# Nanobody edits at the surface of DsrE

The target is the sulfur reduction protein DsrE from *Shewanella*, possibly one domain of it.

Target sequence: MKQIAVIFRTAPHRNGKAREGLEFALLAANLDQQVSLIFLDEGIFNLLAAQQPELIGNKDYIASFKAVDFYDIEPVLVAEEALAKFSLTQADLLYPASVSNAASIQQHLQSVDEVLVF

Starting nanobody, numbered sequentially along the chain: QVQLVESGGGVVQTGDSLMLSCTVSGHTSSISSVGWFRQTPRKQREFVAAILWDDSFPIYGNSVKGRFTVSRDNAKNMVYLRMNSLKPEDTAVYFCAVRNRSGKGRSKAEKYEYWGQGTQVTVSS

Every structure here, and the effect of every sequence change, is inferred from a structure prediction model's confidence in the interface; nothing is measured.

## CDR2 and CDR3 around Phe70

What happens when the starting design, the first current lead, takes Phe57Trp + Lys108Glu + Tyr112Glu? Phe57, in CDR2, packs against the target's Ala63 and Lys66. In CDR3, Lys108 forms a salt bridge with Asp32, hydrogen-bonds to the backbone of Asn30 and packs on Tyr71, while Tyr112 only grazes Phe70.

The mutant is predicted to strongly destabilize the complex, and no reliable placement of the new side chains emerges. A likely contributor is Glu108, which would bring negative charge toward Asp32.

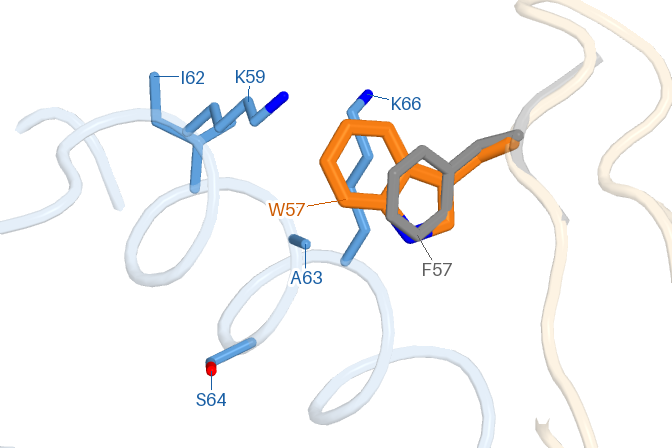
Phe57Trp placed in the starting design's pose, with the old side chain gray, the new one orange and target residues including Ala63 and Lys66 blue. Here and below, any dashes link polar atoms that lie close in one sampled model; a bond that most other predictions lack is treated as absent in the text.

How does the same lead respond to Ala50Pro + Arg106Gln? Ala50, in CDR2, packs on the target's Phe70; Arg106, in CDR3, makes slight contact with Met1.

This pair, too, is predicted to destabilize the complex strongly, with no dependable pose to read contacts from. Proline restricts the backbone, which may disturb CDR2, but the two edits are not separated.

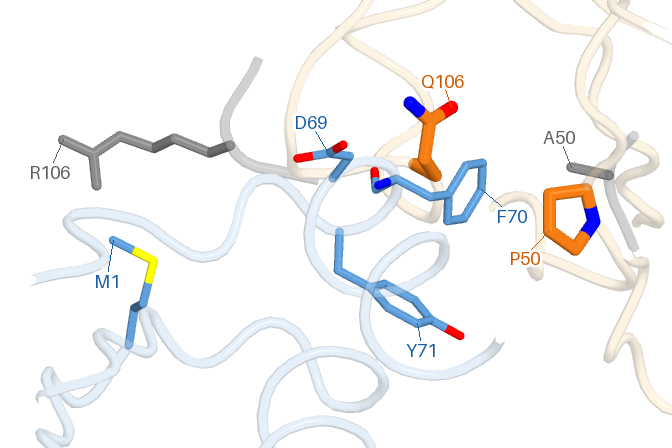
Ala50Pro and Arg106Gln placed in the earlier design's pose, near Met1, Asp69, Phe70 and Tyr71 of the target.

Can Phe57Ser + Arg99Lys serve instead? Phe57 covers the target's Ala63 and Lys66. Arg99, in CDR3, hydrogen-bonds to the backbone of Phe70 and forms a salt bridge with Asp72.

A large destabilization of the complex is predicted, and the interface can't be placed with confidence. Serine is probably too small to replace the phenylalanine's packing; lysine keeps the positive charge at 99, so charge alone does not explain the result.

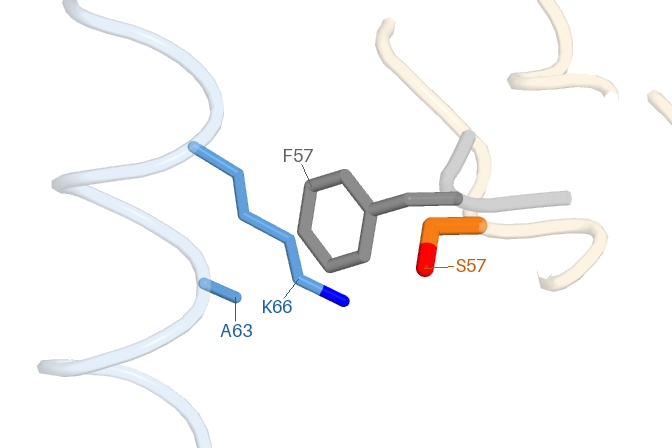
Phe57Ser beside Ala63 and Lys66 of the target.

## The CDR3 stretch from 108 to 112

What if three CDR3 residues change together, as Lys108Leu + Lys111Arg + Tyr112Phe? Lys108 has the contacts with Asn30, Asp32 and Tyr71 described above. Lys111 packs on the target's Asp72 and pairs with its charge, and Tyr112 lies at the edge of Phe70.

The mutant is predicted to stabilize the complex, and all three edits carry forward in the new current lead. Leu108 packs on Phe70 and Tyr71, while its backbone hydrogen-bonds to Asp32. Arg111 keeps its contacts with Asp72 and adds a hydrogen bond to the backbone of Tyr71; Phe112 now packs on Phe70. The gain probably reflects more nonpolar contact with the two aromatic residues, though the edits share the credit.

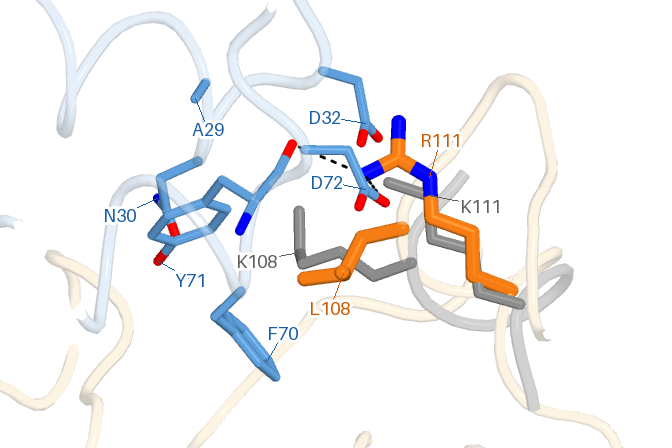
Lys108Leu and Lys111Arg among target residues including Asp32, Phe70, Tyr71 and Asp72.

## CDR1 and CDR2 over the helix

Does more leucine help, as Ser33Leu + Ile59Leu? Ser33, in CDR1, packs on the target's Phe70, and Ile59, in CDR2, packs on Ala67 and Phe70.

The complex is predicted to be strongly destabilized, without a trustworthy pose. Leucine is much bulkier than serine and may not fit at position 33; how much Ile59Leu contributes stays unknown.

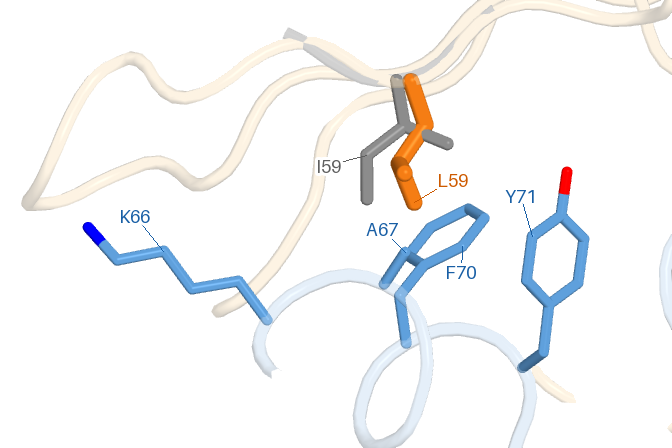
Ile59Leu placed in the earlier design's pose, near Lys66, Ala67, Phe70 and Tyr71 of the target.

What does CDR2 lose or gain with Leu52Pro + Asp55Gly? Both old residues meet the target's Lys66: Leu52 by packing, Asp55 through a salt bridge.

The prediction is strong destabilization, and neither new residue has a confident position. Glycine cannot supply the negative charge that pairs with Lys66, a plausible part of the cost.

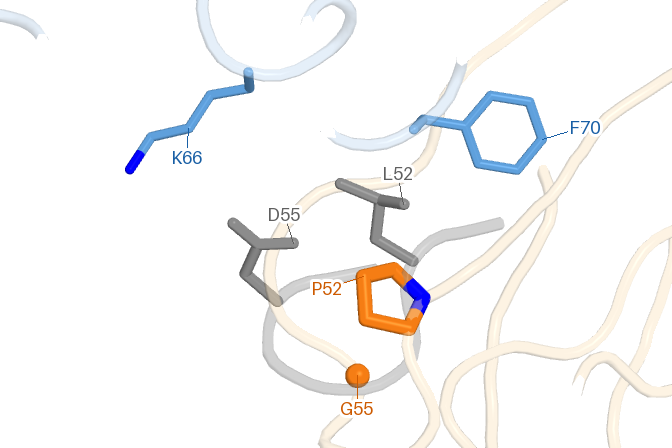
Leu52Pro and Asp55Gly near Lys66 and Phe70 of the target.

## From Ala63 to Asp32

Could a hydroxyl on the ring at 57 help, in Phe57Tyr + Leu108Asp? Phe57 packs on the target's Ala63 and Lys66; Leu108 packs on Phe70 and Tyr71 and bonds to Asp32 through its backbone.

The mutant is predicted to strongly destabilize the complex. Tyr57 keeps its packing and even gains a hydrogen bond to the backbone of Ala63, but Asp108 has no lasting contact with the target. Arg111 loses its bond to the Tyr71 backbone and its packing on Asp72, while Arg106 newly packs on Gln34. Repulsion between Asp108 and the target's Asp32 is a likely reason.

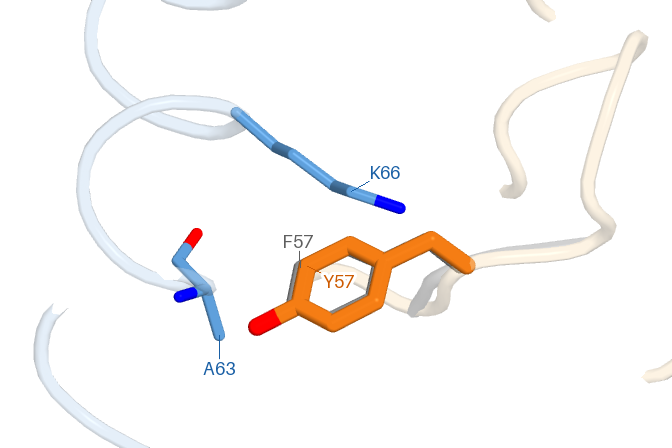
Phe57Tyr beside Ala63 and Lys66 of the target.

What if position 108 returns to lysine while CDR2 changes, as Asp55Ser + Leu108Lys? Asp55 holds the salt bridge with the target's Lys66, and Leu108 has the contacts just described.

Again the complex is predicted to be destabilized by a wide margin. Lys108 recovers a salt bridge with Asp32 and a hydrogen bond to the backbone of Asn30, and packs on Asn30 and Tyr71. Ser55, however, finds no stable partner, and Arg111 loses its bond to the Tyr71 backbone. Losing the charge pair at Lys66 may outweigh the one gained at Asp32.

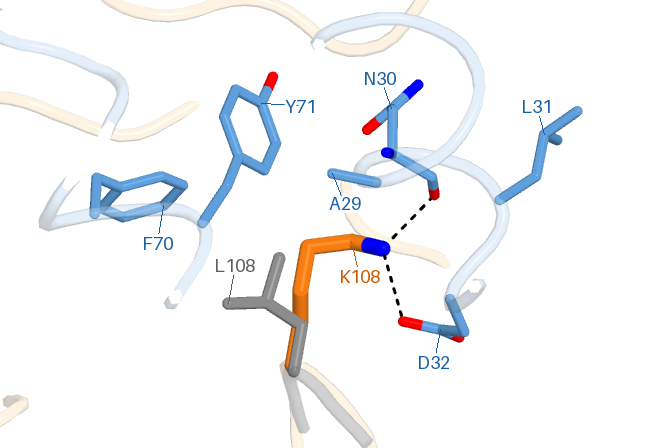
Leu108Lys among target residues including Asn30, Asp32, Phe70 and Tyr71.

## Between Phe70 and Asp72

How does the lead take Ala50Leu + Ser107Asn + Arg111Leu? Ala50 packs on the target's Phe70, Ser107 in CDR3 lightly touches Asp32, and Arg111 engages both Asp72 and the backbone of Tyr71.

A strong destabilization is predicted, and no contact of the new residues can be assigned. Leu111 has no charge to offer Asp72, which probably contributes.

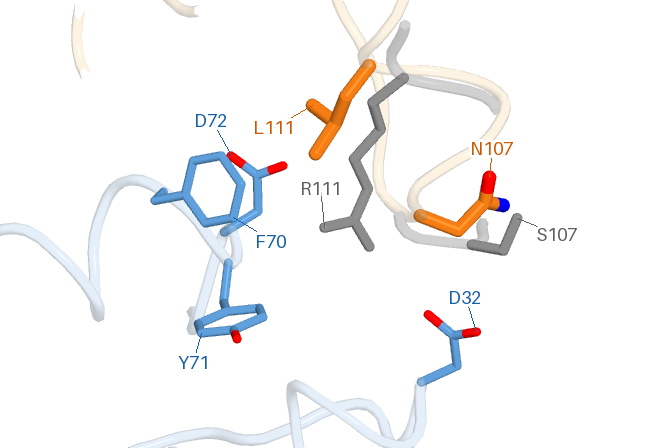
Ser107Asn and Arg111Leu placed in the earlier design's pose, near Asp32, Phe70, Tyr71 and Asp72 of the target.

Can new polar contacts make up for a changed arginine, in Leu52Tyr + Leu108Ile + Arg111His? Leu52 packs on the target's Lys66, Leu108 on Phe70 and Tyr71, and Arg111 pairs with Asp72.

The mutant is predicted to destabilize the complex, though less drastically. Tyr52 packs on Lys66 and Phe70, hydrogen-bonds to both their backbones and also bonds to Asp69. Ile108 keeps the old contacts and adds Asn30, and Lys104 gains a salt bridge with Glu74. His111 merely packs on Asp72; its weaker positive charge may be what costs the complex.

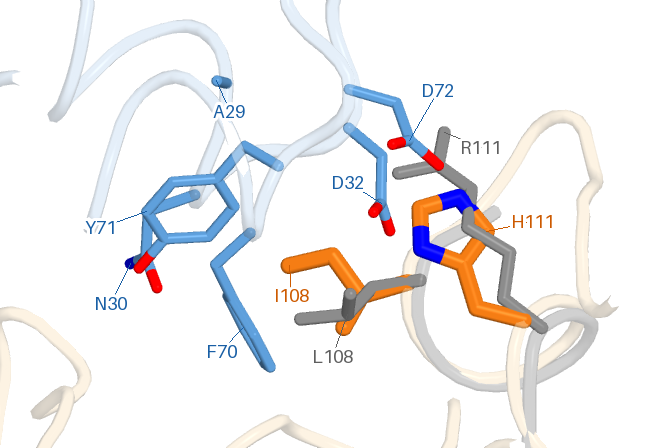
Leu108Ile and Arg111His among target residues including Asp32, Phe70, Tyr71 and Asp72.

## CDR1 and CDR3 near Asp32

What do two small changes do, Ser30Asp + Ser107Thr? Ser30, in CDR1, has no steady contact with the target, and Ser107 just reaches Asp32.

The complex is predicted to be stabilized, so Asp30 and Thr107 join the current lead. Thr107 packs on Asp32, perhaps because its extra methyl group offers more surface. Asp30 still touches nothing steadily, so the contacts do not reveal its share.

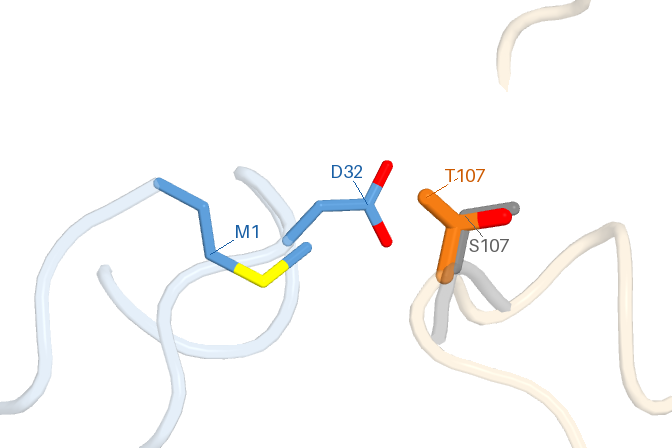
Ser107Thr near Met1 and Asp32 of the target.

Will the lead accept different charges in Arg106Lys + Leu108Glu + Arg111Lys? Arg106 now packs on the target's Met1; Leu108 and Arg111 keep their contacts with Phe70, Tyr71, Asp32 and Asp72.

It is predicted to be strongly destabilized. Lys106 still packs on Met1, and Lys111 keeps both its salt bridge with Asp72 and its bond to the Tyr71 backbone, though not its packing. Glu108 retains Tyr71 but loses Phe70 and the backbone bond to Asp32. Its negative charge near Asp32 is the likeliest problem.

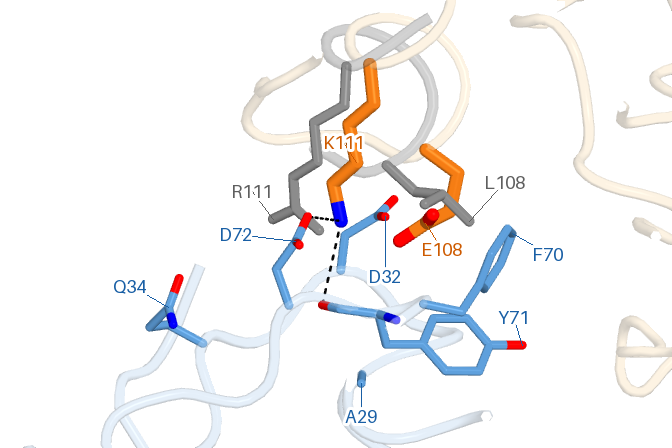
Leu108Glu and Arg111Lys among target residues including Asp32, Phe70, Tyr71 and Asp72.

And Arg99Thr + Arg106Val + Leu108Tyr? Arg99 bridges to the target's Asp72 and bonds to the Phe70 backbone, Arg106 covers Met1, and Leu108 packs on Phe70 and Tyr71.

The predicted effect is severe destabilization, with the new contacts unresolved. Threonine cannot replace the positive charge facing Asp72, a probable factor among the three edits.

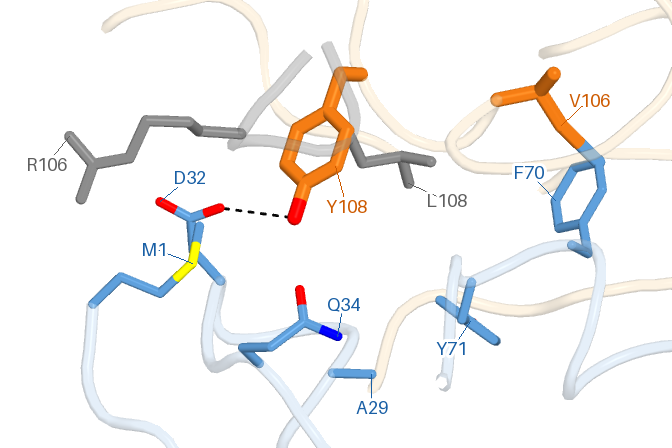
Arg106Val and Leu108Tyr among target residues including Met1, Asp32, Phe70 and Tyr71.

## CDR2 at Lys66, CDR3 from Met1 to Asp72

What follows from Leu52Phe + Arg99Leu + Leu108Gln? In the lead, Leu52 packs on the target's Lys66, Arg99 pairs with Asp72, and Leu108 sits against Phe70 and Tyr71.

This mutant is predicted to destabilize the complex strongly, and its pose is too uncertain to interpret. Leu99 removes another charge partner of Asp72, which fits the result without isolating the cause.

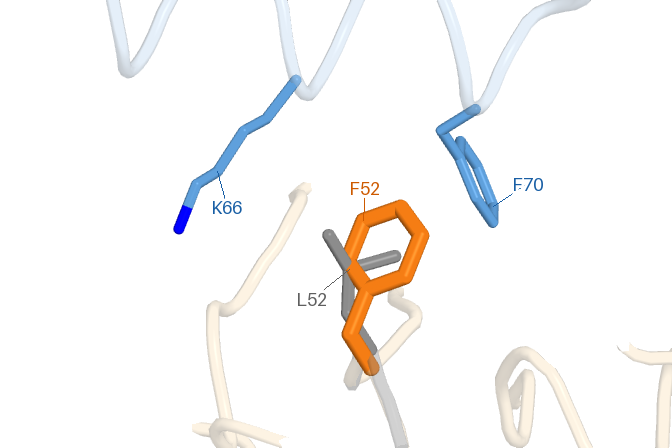
Leu52Phe placed in the earlier design's pose, near Lys66 and Phe70 of the target.

Can Leu52Asp + Asp55Pro + Arg106Asn shift the negative charge within CDR2? Leu52 and Asp55 both engage the target's Lys66, and Arg106 packs on Met1.

The complex is predicted to be heavily destabilized. Asp52 only brushes Phe70, Pro55 has no steady contact, and Asn106 lightly touches Met1 and Asp32. Ile59 also loses Ala67. The charge at 52 apparently does not replace the lost pairing with Lys66.

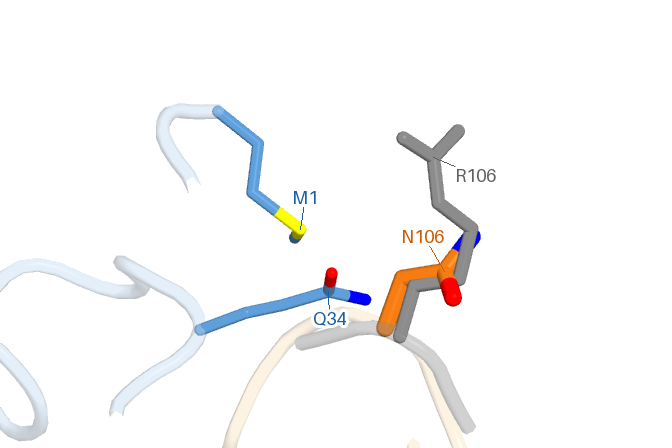
Arg106Asn near Met1 and Gln34 of the target.

Does a longer acid work, in Asp55Glu + Arg106Glu + Leu108Phe? Asp55 pairs with the target's Lys66, Arg106 packs on Met1, and Leu108 holds Phe70, Tyr71 and Asp32.

The mutant is predicted to destabilize the complex, by a moderate step. Phe108 preserves all of Leu108's contacts, but Glu55 and Glu106 barely meet their old partners, and Arg111 loses its bond to the Tyr71 backbone. Glutamate's extra length may spoil the pairing with Lys66.

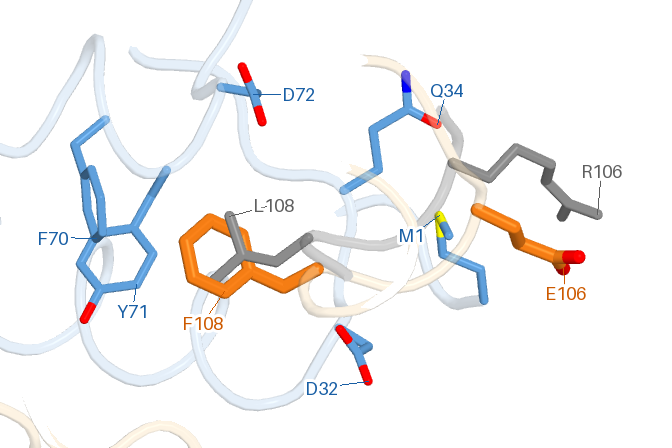
Arg106Glu and Leu108Phe among target residues including Met1, Asp32, Phe70 and Tyr71.

Finally, are branched side chains enough in Leu52Ile + Arg111Val? Leu52 packs on the target's Lys66; Arg111 packs on Asp72, pairs with its charge and bonds to the Tyr71 backbone.

The complex is predicted to be destabilized. Ile52 has little contact with Lys66, and Val111 little with Asp72. Valine's lack of charge is a likely reason.

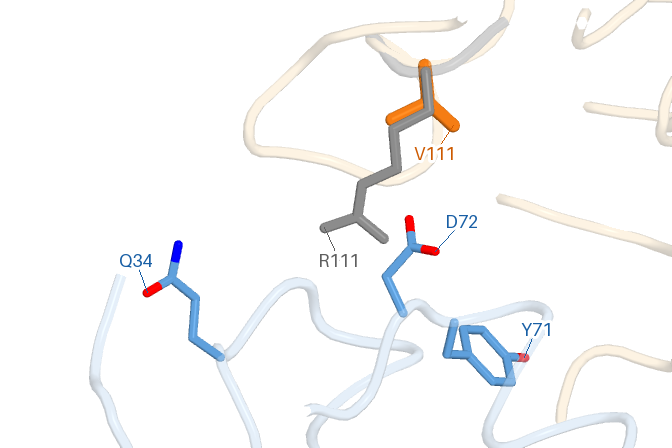
Arg111Val near Gln34, Tyr71 and Asp72 of the target.

## The complete interface

The best design is therefore the lead carrying Ser30Asp, Ser107Thr, Lys108Leu, Lys111Arg and Tyr112Phe. It is predicted to be strongly stabilized relative to the start, with moderate confidence in its interface.

Final nanobody sequence: QVQLVESGGGVVQTGDSLMLSCTVSGHTSDISSVGWFRQTPRKQREFVAAILWDDSFPIYGNSVKGRFTVSRDNAKNMVYLRMNSLKPEDTAVYFCAVRNRSGKGRTLAERFEYWGQGTQVTVSS

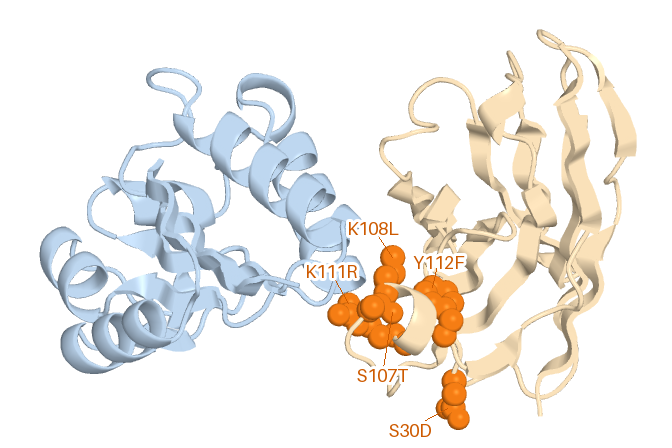
The whole final complex, with the target pale blue, the binder pale orange and the side chains that differ from the start shown as orange spheres.

## What this target wants from a binder

The predictions favor a nonpolar center on the target's Phe70 and Tyr71, framed by charge pairs. Leu108 and Phe112 suit the center, helped by Phe47, Ala50 and Ile59. At 108, isoleucine and phenylalanine keep the packing, though only in mutants that score no gain; acids are best avoided near Asp32.

Arg99 and Arg111 should stay positive opposite Asp72. Arginine is the safer choice, since lysine appears at 99 or 111 only in losing combinations once the lead has Arg111. Asp55 is favored against Lys66: glycine, serine, proline and even glutamate all accompany losses. Leu52 and Phe57 supply packing beside it, and no replacement tried there comes with a gain.

At the edge, Arg106 covers Met1 and Thr107 adds contact at Asp32. Because most edits arrive together, these preferences are patterns, not isolated effects.